Target sequence: MITGFSILNVEGKIDSSDALARQRFPRLNINIDKVSTAGAKLDVEYTFEADYHDGETKDSKRIGHIKLNGVVEVTESKDETTKVLEKWNKDHVLPINLAEEIINGLNFRCSATGTLVAYSLGLIPPLVISTTKIQEGPQNK

Starting binder sequence: SEEERERRARRAARRYLRDYGEDPDIDSIELVGEIFFVTAAGRLYAAFQLDEGDNFQFIEVRYN

Structure prediction before any mutation:
Amino acid sequence: MITGFSILNVEGKIDSSDALARQRFPRLNINIDKVSTAGAKLDVEYTFEADYHDGETKDSKRIGHIKLNGVVEVTESKDETTKVLEKWNKDHVLPINLAEEIINGLNFRCSATGTLVAYSLGLIPPLVISTTKIQEGPQNK
Amino acid sequence: SEEERERRARRAARRYLRDYGEDPDIDSIELVGEIFFVTAAGRLYAAFQLDEGDNFQFIEVRYN
């Protein structure tokens, strides 16, 4: 169970102020940098990145970026933390259900902080926005 | 329908991931709430939501 989120470093940079008018919605990624344990707790170090380009292909040039570094604290039984750490050490991945929880939590928190940085730099807020939620209504209202 | 949304999500996700120079073996795409989770090569690889026009905004997951 996720028991903590922290952001320890906040960076934002403009590489080309002239190209800001051509910026596209950023490419978002979350990197899982390191997993360590202290008893029944796991510390999952992460980096959230928003990369702004002047086009939508991989050949486009970067205009700027937002980078957030931090830690997610996960509290599990000792047996579960051991299994997670063993999978990380062996395969360099997280169990899928745990990764989903972490990504869902980081998406919310990092988007909020990322929006503050984006406004400061004239960048598009790095938010995942769904308009189909209102019209689709999978909860049916 | 949810089945139709999932089919659209699979197509969009595969196209998007390939455009970034990665061609992972996508294992599954799972809808959890309003977020689609992409598993590839036995790990969580991306998460995204779809808008009305089959456009999507997503977070790629990487392991350093």

The target was an archaeal LEA type 2 family protein, and the binder a 64-residue minibinder. The binder's fourth strand paired through backbone hydrogen bonds with the target strand running from Leu28 to Ile32. Beside this seam, the binder's sheet faced a target helix bearing Ile96, Glu100 and Ile103. All structures and effects described here came from a structural model and remain unverified predictions.

## Mutant 1: positions 57 and 60

With Gln57 to Arg and Glu60 to Arg, the binder was predicted to hold the target much more tightly. Both lay on the fourth strand. Gln57 had touched target Phe25 and Val128 and hydrogen-bonded to the Ile129 backbone. The longer Arg57 lay against target Leu28, Leu127 and Val128 and hydrogen-bonded to Asn107, plausibly using both its hydrocarbon stem and its polar tip. Arg60 kept the backbone pairing but lost a contact with target Asn29. Both substitutions were carried forward.

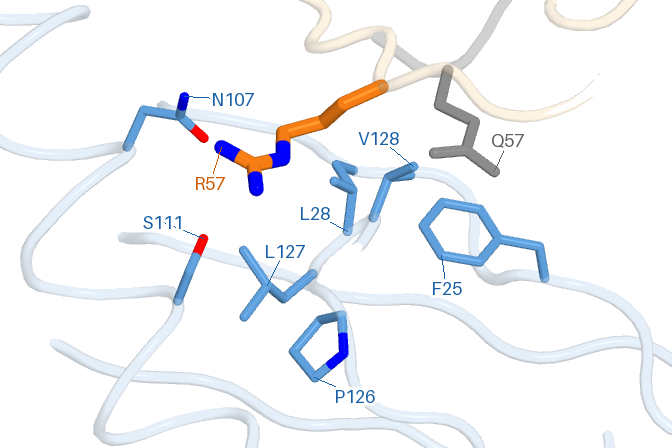
Gln57 to Arg near target Phe25, Leu28, Asn107 and Val128, with the old side chain gray, the new one orange and target residues blue. Here and below, any dashes link polar atoms that lie close in one sampled model; the text goes by what most predictions agree on, which may be fewer bonds.

## Mutant 2: positions 59 and 62

Predicted binding went down with Ile59 to Lys and Arg62 to Lys. Ile59 had nestled against target Leu28, Asn29, Ile30 and Asn107. Lysine hydrogen-bonded to Asn107 but brought a charge beside two hydrophobic side chains, a likely cost. Lys62 kept the strand pairing but lacked arginine's hydrogen bond to target Asn29, and the binder shifted on the target.

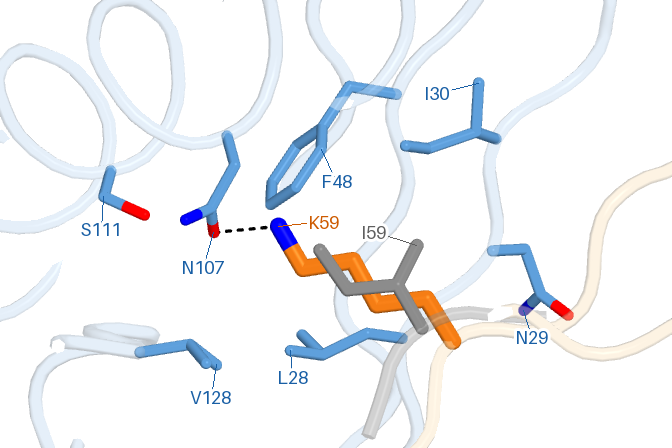
Ile59 to Lys beside target Leu28, Asn29, Ile30 and Asn107.

## Mutant 3: positions 43 and 59

Introduced together, Arg43 to Lys and Ile59 to Val impaired modelled binding. On the third strand, Lys43 touched target Val93 just as arginine had. Val59, one carbon shorter than isoleucine, still met target Leu28, Asn29 and Ile30 but no longer reached Asn107. That looser fit seemed the likelier cause.

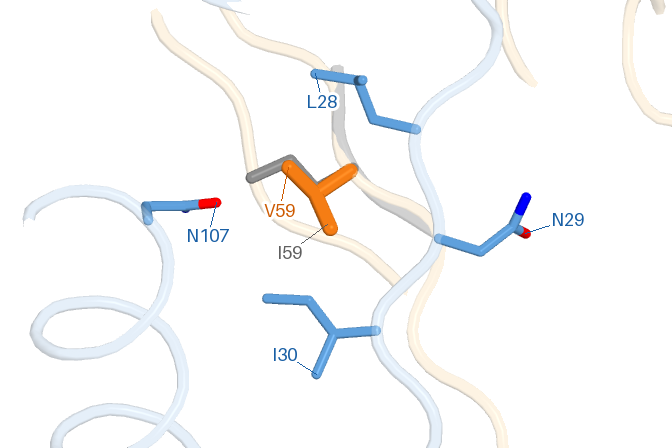
Ile59 to Val beside target Leu28, Asn29, Ile30 and Asn107.

## Mutant 4: positions 19 and 37

In predicted binding, Asp19 to Thr with Phe37 to Ile was a large step backward from the best design so far. In its loop, Asp19 had made a backbone hydrogen bond to target Arg27 while sitting near the like-charged Glu56. Threonine removed that repulsion but only grazed the target. On the second strand, Ile37 still met target Glu100, though binder Leu44 lost touch with Ile103. A branched side chain may have replaced the flat ring poorly.

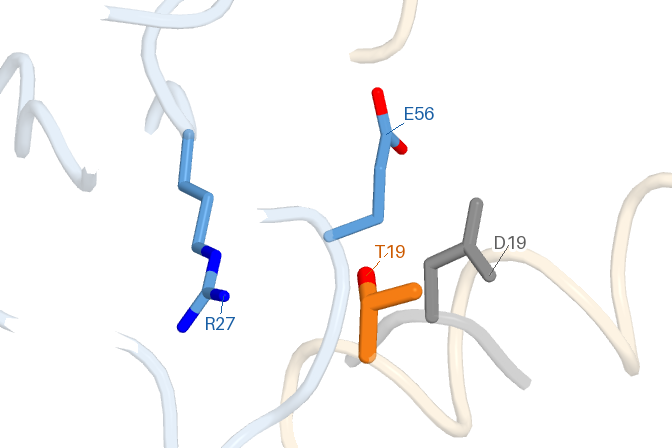
Asp19 to Thr near target Arg27 and Glu56.

## Mutant 5: positions 20 and 37

The mutant carrying Tyr20 to Gln and Phe37 to Leu was expected to bind more loosely. Tyr20, in a loop, had rested on target Arg27 and hydrogen-bonded to the Leu28 backbone, whereas glutamine made no lasting contact. Leu37 kept the contact with target Glu100, while binder Arg57 lost its bond to Asn107. Either substitution could have been responsible.

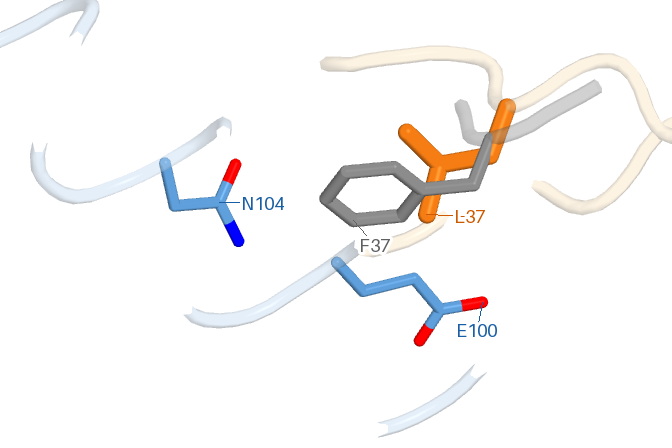
Phe37 to Leu near target Glu100 and Asn104.

## Mutant 6: positions 19 and 60

Computed binding fell sharply with Asp19 to Trp and Arg60 to Gln. Trp19 gave up the bond to target Arg27 and instead leaned on Glu56, hydrogen-bonding to its backbone. Gln60 preserved the strand pairing. Elsewhere, binder Tyr20 and Arg57 lost their hydrogen bonds to target Leu28 and Asn107, respectively, so the bulky new residue may have disturbed established contacts.

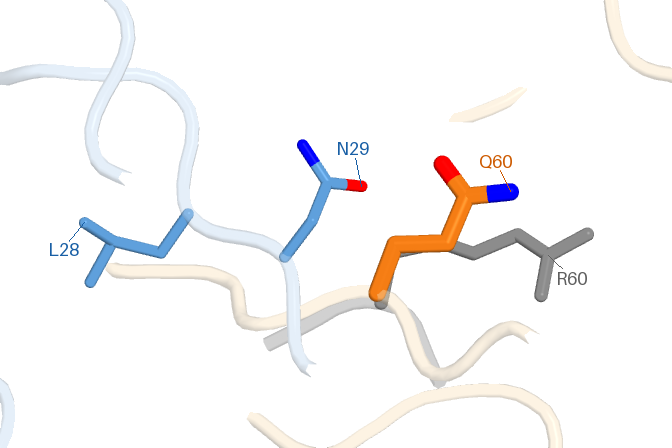
Arg60 to Gln beside target Leu28 and Asn29.

## Mutant 7: positions 37 and 58

Phe37 to Arg and Phe58 to Met together greatly impaired predicted binding. Arg37 kept the contact with target Glu100 and added a salt bridge, but the mutant still fared badly. Position 58, on the fourth strand, only brushed the target with either side chain. Losing two aromatic rings may have unsettled the binder's own sheet, though the contacts did not establish this.

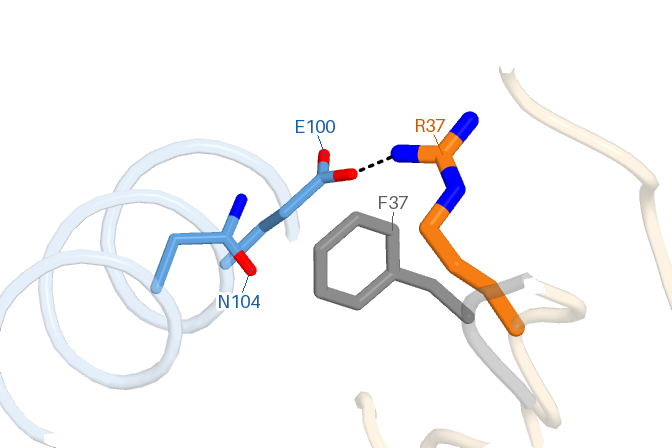
Phe37 to Arg near target Glu100 and Asn104.

## Mutant 8: positions 20 and 57

In modelled binding, Tyr20 to Pro with Arg57 to Leu was an improvement over the best design so far. Pro20 traded tyrosine's contacts with target Arg27 and Leu28 for one with Thr57. Leu57 gave up arginine's bond to target Asn107 and settled against Phe25 and Leu28, hydrophobic partners well suited to leucine.

The binder also shifted, bringing its Val32 against target Ile96, Asn97 and Glu100. Two like-charge approaches disappeared, binder Asp19 to target Glu56 and binder Glu30 to target Glu100. The gain could not be assigned to one substitution, and both were carried forward.

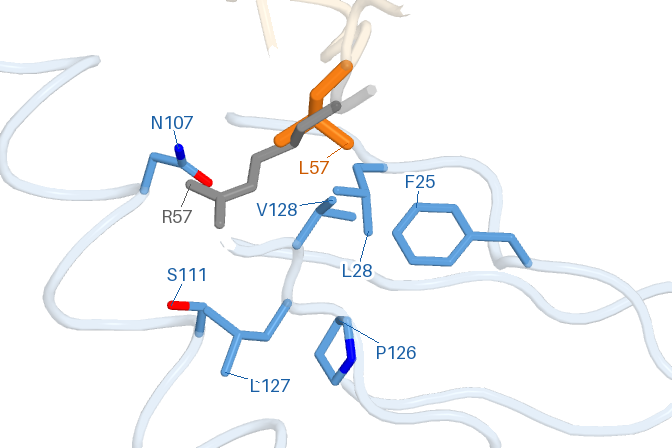
Arg57 to Leu near target Phe25, Leu28, Asn107 and Val128.

## Mutant 9: positions 41 and 60

With Ala41 to Asn and Arg60 to Glu, the binder was predicted to bind about as well as the best design so far. Loop position 41 made no lasting target contact in either form. Glu60 kept the backbone bonds to target Leu28 and Ile30 and touched Asn29. Tolerance of this charge reversal suggested that position 60 worked mainly through its backbone, and that Arg57 had supplied most of the gain in mutant 1. Neither substitution was kept.

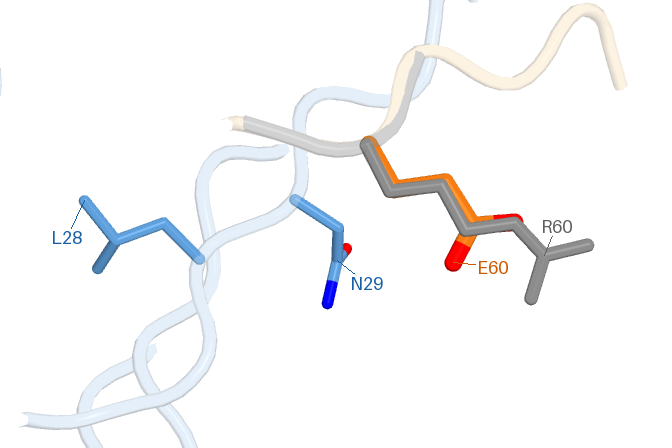
Arg60 to Glu beside target Leu28 and Asn29.

## Mutant 10: positions 34 and 50

Predicted binding stayed roughly level with Glu34 to Asp and Leu50 to Ile, both in loops. Asp34 kept a backbone hydrogen bond to target Glu100 but brought its own negative charge close to it. Ile50 touched target Val128 as leucine had, while its backbone bonding moved from Ser130 to Thr131. These conservative changes apparently mattered little or offset each other, and were not kept.

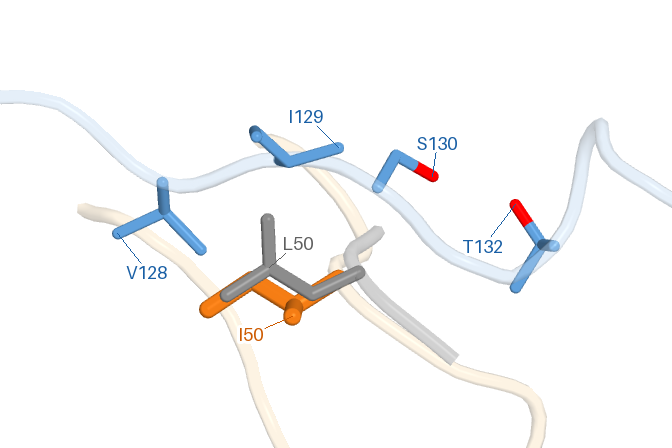
Leu50 to Ile near target Val128, Ile129, Ser130 and Thr132.

## Mutant 11: positions 49 and 60

When introduced together, Gln49 to Thr and Arg60 to Ile severely impaired predicted binding, and the model could not place the binder reliably. Gln49, on the third strand, had made no stable target contact, and Arg60 had bonded through its backbone. Those contacts did not explain the loss.

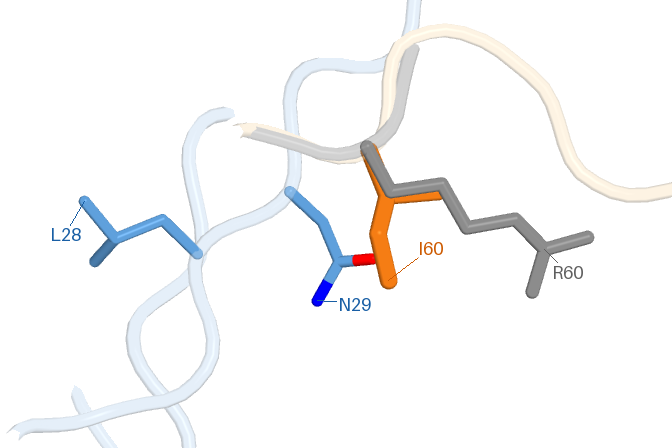
Arg60 to Ile, laid onto the earlier design's pose, beside target Leu28 and Asn29.

## Mutant 12: positions 33 and 58

For computed binding, Gly33 to Glu with Phe58 to His was a major setback, leaving no trustworthy arrangement of the complex. Binder Gly33 had sat in a loop just within reach of target Glu100, so glutamate there could have added crowding and repulsion. Phe58 had only skimmed target Leu28, and a more polar ring might instead have affected the binder's fold.

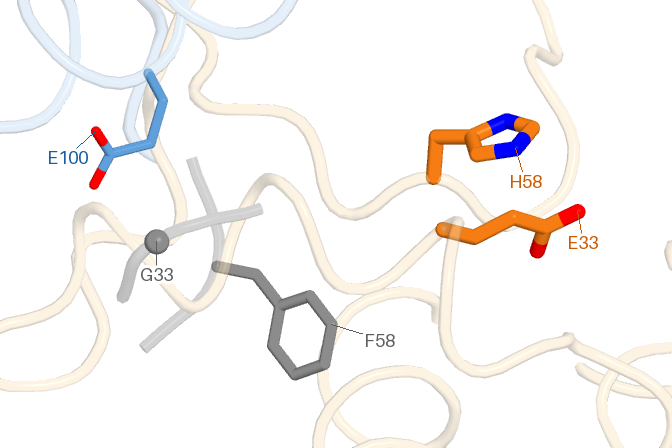
Phe58 to His and Gly33 to Glu, laid onto the earlier design's pose, with target Glu100.

## Mutant 13: positions 50 and 63

The mutant with Leu50 to Ile and Tyr63 to Phe was expected to bind much like the best design so far. Ile50 again kept the contact with target Val128. On the fourth strand, Phe63 retained tyrosine's contacts with target Ile32, Trp88, Val93 and Leu94, losing only His92. The ring therefore seemed to matter more than the hydroxyl in this hydrophobic patch. Neither substitution was kept.

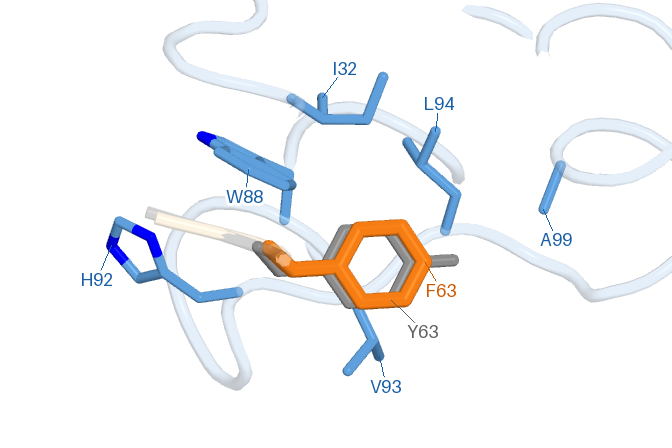
Tyr63 to Phe among target Ile32, Trp88, His92, Val93 and Leu94.

## Mutant 14: positions 37 and 62

Modelled binding went down with Phe37 to Glu and Arg62 to Glu. In the best design so far, Phe37 covered target Ile96, Ala99, Glu100 and Ile103, but glutamate touched only Ile96. The binder docked differently: Glu62 abandoned target Ile30 and Ile32, paired with the backbone of Leu94 and Ile96, and formed a salt bridge with Lys87. An acid was probably ill suited to the hydrophobic helix face beside target Glu100.

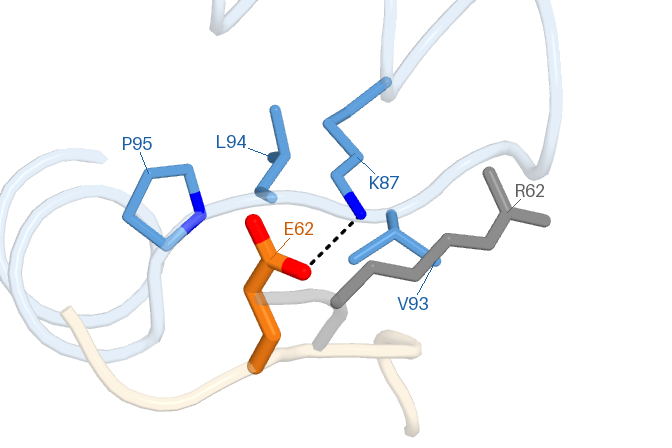
Arg62 to Glu, with the old binder laid onto the new pose, near target Lys87, Val93, Leu94 and Pro95.

## Mutant 15: positions 37 and 60

Phe37 to Arg and Arg60 to Asn together greatly weakened predicted binding, and the binder's placement became uncertain. Arginine removed the ring that had covered the target helix, echoing mutant 7. Asparagine, which tends to favor strands less than arginine does, might also have loosened the pairing with target Leu28 and Ile30.

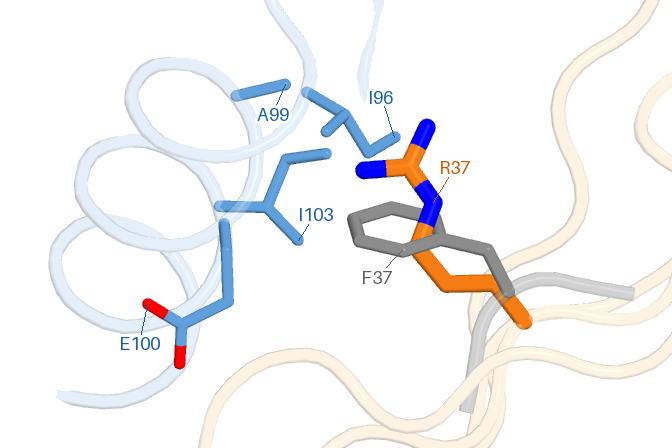
Phe37 to Arg, laid onto the earlier design's pose, near target Ile96, Ala99, Glu100 and Ile103.

## Mutant 16: positions 57 and 60

In predicted binding, Leu57 to Gln with Arg60 to Glu was a long step backward, and the model found no convincing way to dock the binder. Both positions had returned to their starting residues. Because Glu60 had been tolerated in mutant 9, the likelier cause was the polar amide replacing leucine against target Phe25 and Leu28.

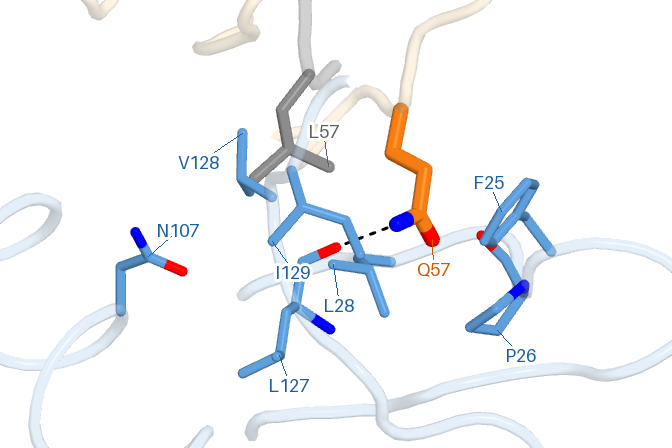
Leu57 to Gln near target Phe25, Leu28, Asn107 and Val128.

## The overall best design

Mutant 8 was the best design overall. It differed from the start by Tyr20 to Pro, Gln57 to Leu and Glu60 to Arg, and was predicted to bind far better, with a confidently modelled interface.

Final binder sequence: SEEERERRARRAARRYLRDPGEDPDIDSIELVGEIFFVTAAGRLYAAFQLDEGDNFLFIRVRYN

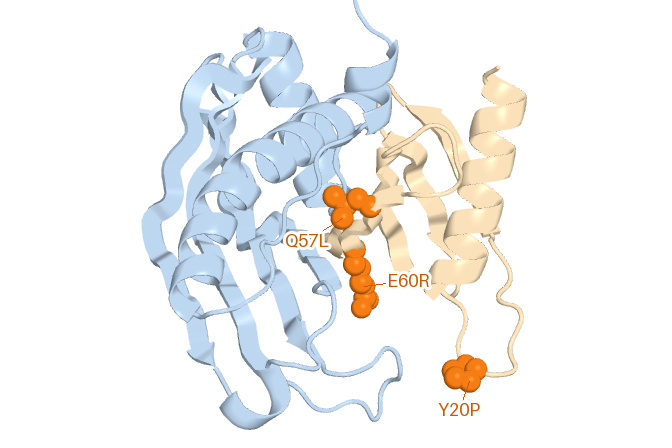
The whole final complex, with the target pale blue, the binder pale orange and side chains that differ from the start as orange spheres.

## What the target wanted

The predictions favored a binder strand whose backbone, at positions 60, 62 and 64, paired with target Leu28, Ile30 and Ile32, with hydrophobic side chains alongside. These were leucine at 57 against target Phe25 and Leu28, isoleucine at 59 reaching from Ile30 to Asn107, valine at 61 against Ile103, and tyrosine or phenylalanine at 63 by Trp88 and Val93. Against the target helix they favored binder Phe37, supported by Val32 and Ile35. Every mutant that replaced Phe37 fared worse, although each carried a second substitution.

Binder position 60 accepted arginine or glutamate, position 50 accepted leucine or isoleucine, and Pro20 worked in company with Leu57. Mutants that replaced Asp19, Phe58 or Arg62 all lost ground, again in pairs. The predictions argued against glutamine at 57, a shorter or charged side chain at 59, and glutamate at 33 or 37 near target Glu100. A new salt bridge did not rescue either mutant that gave up Phe37 for a charged residue and gained one.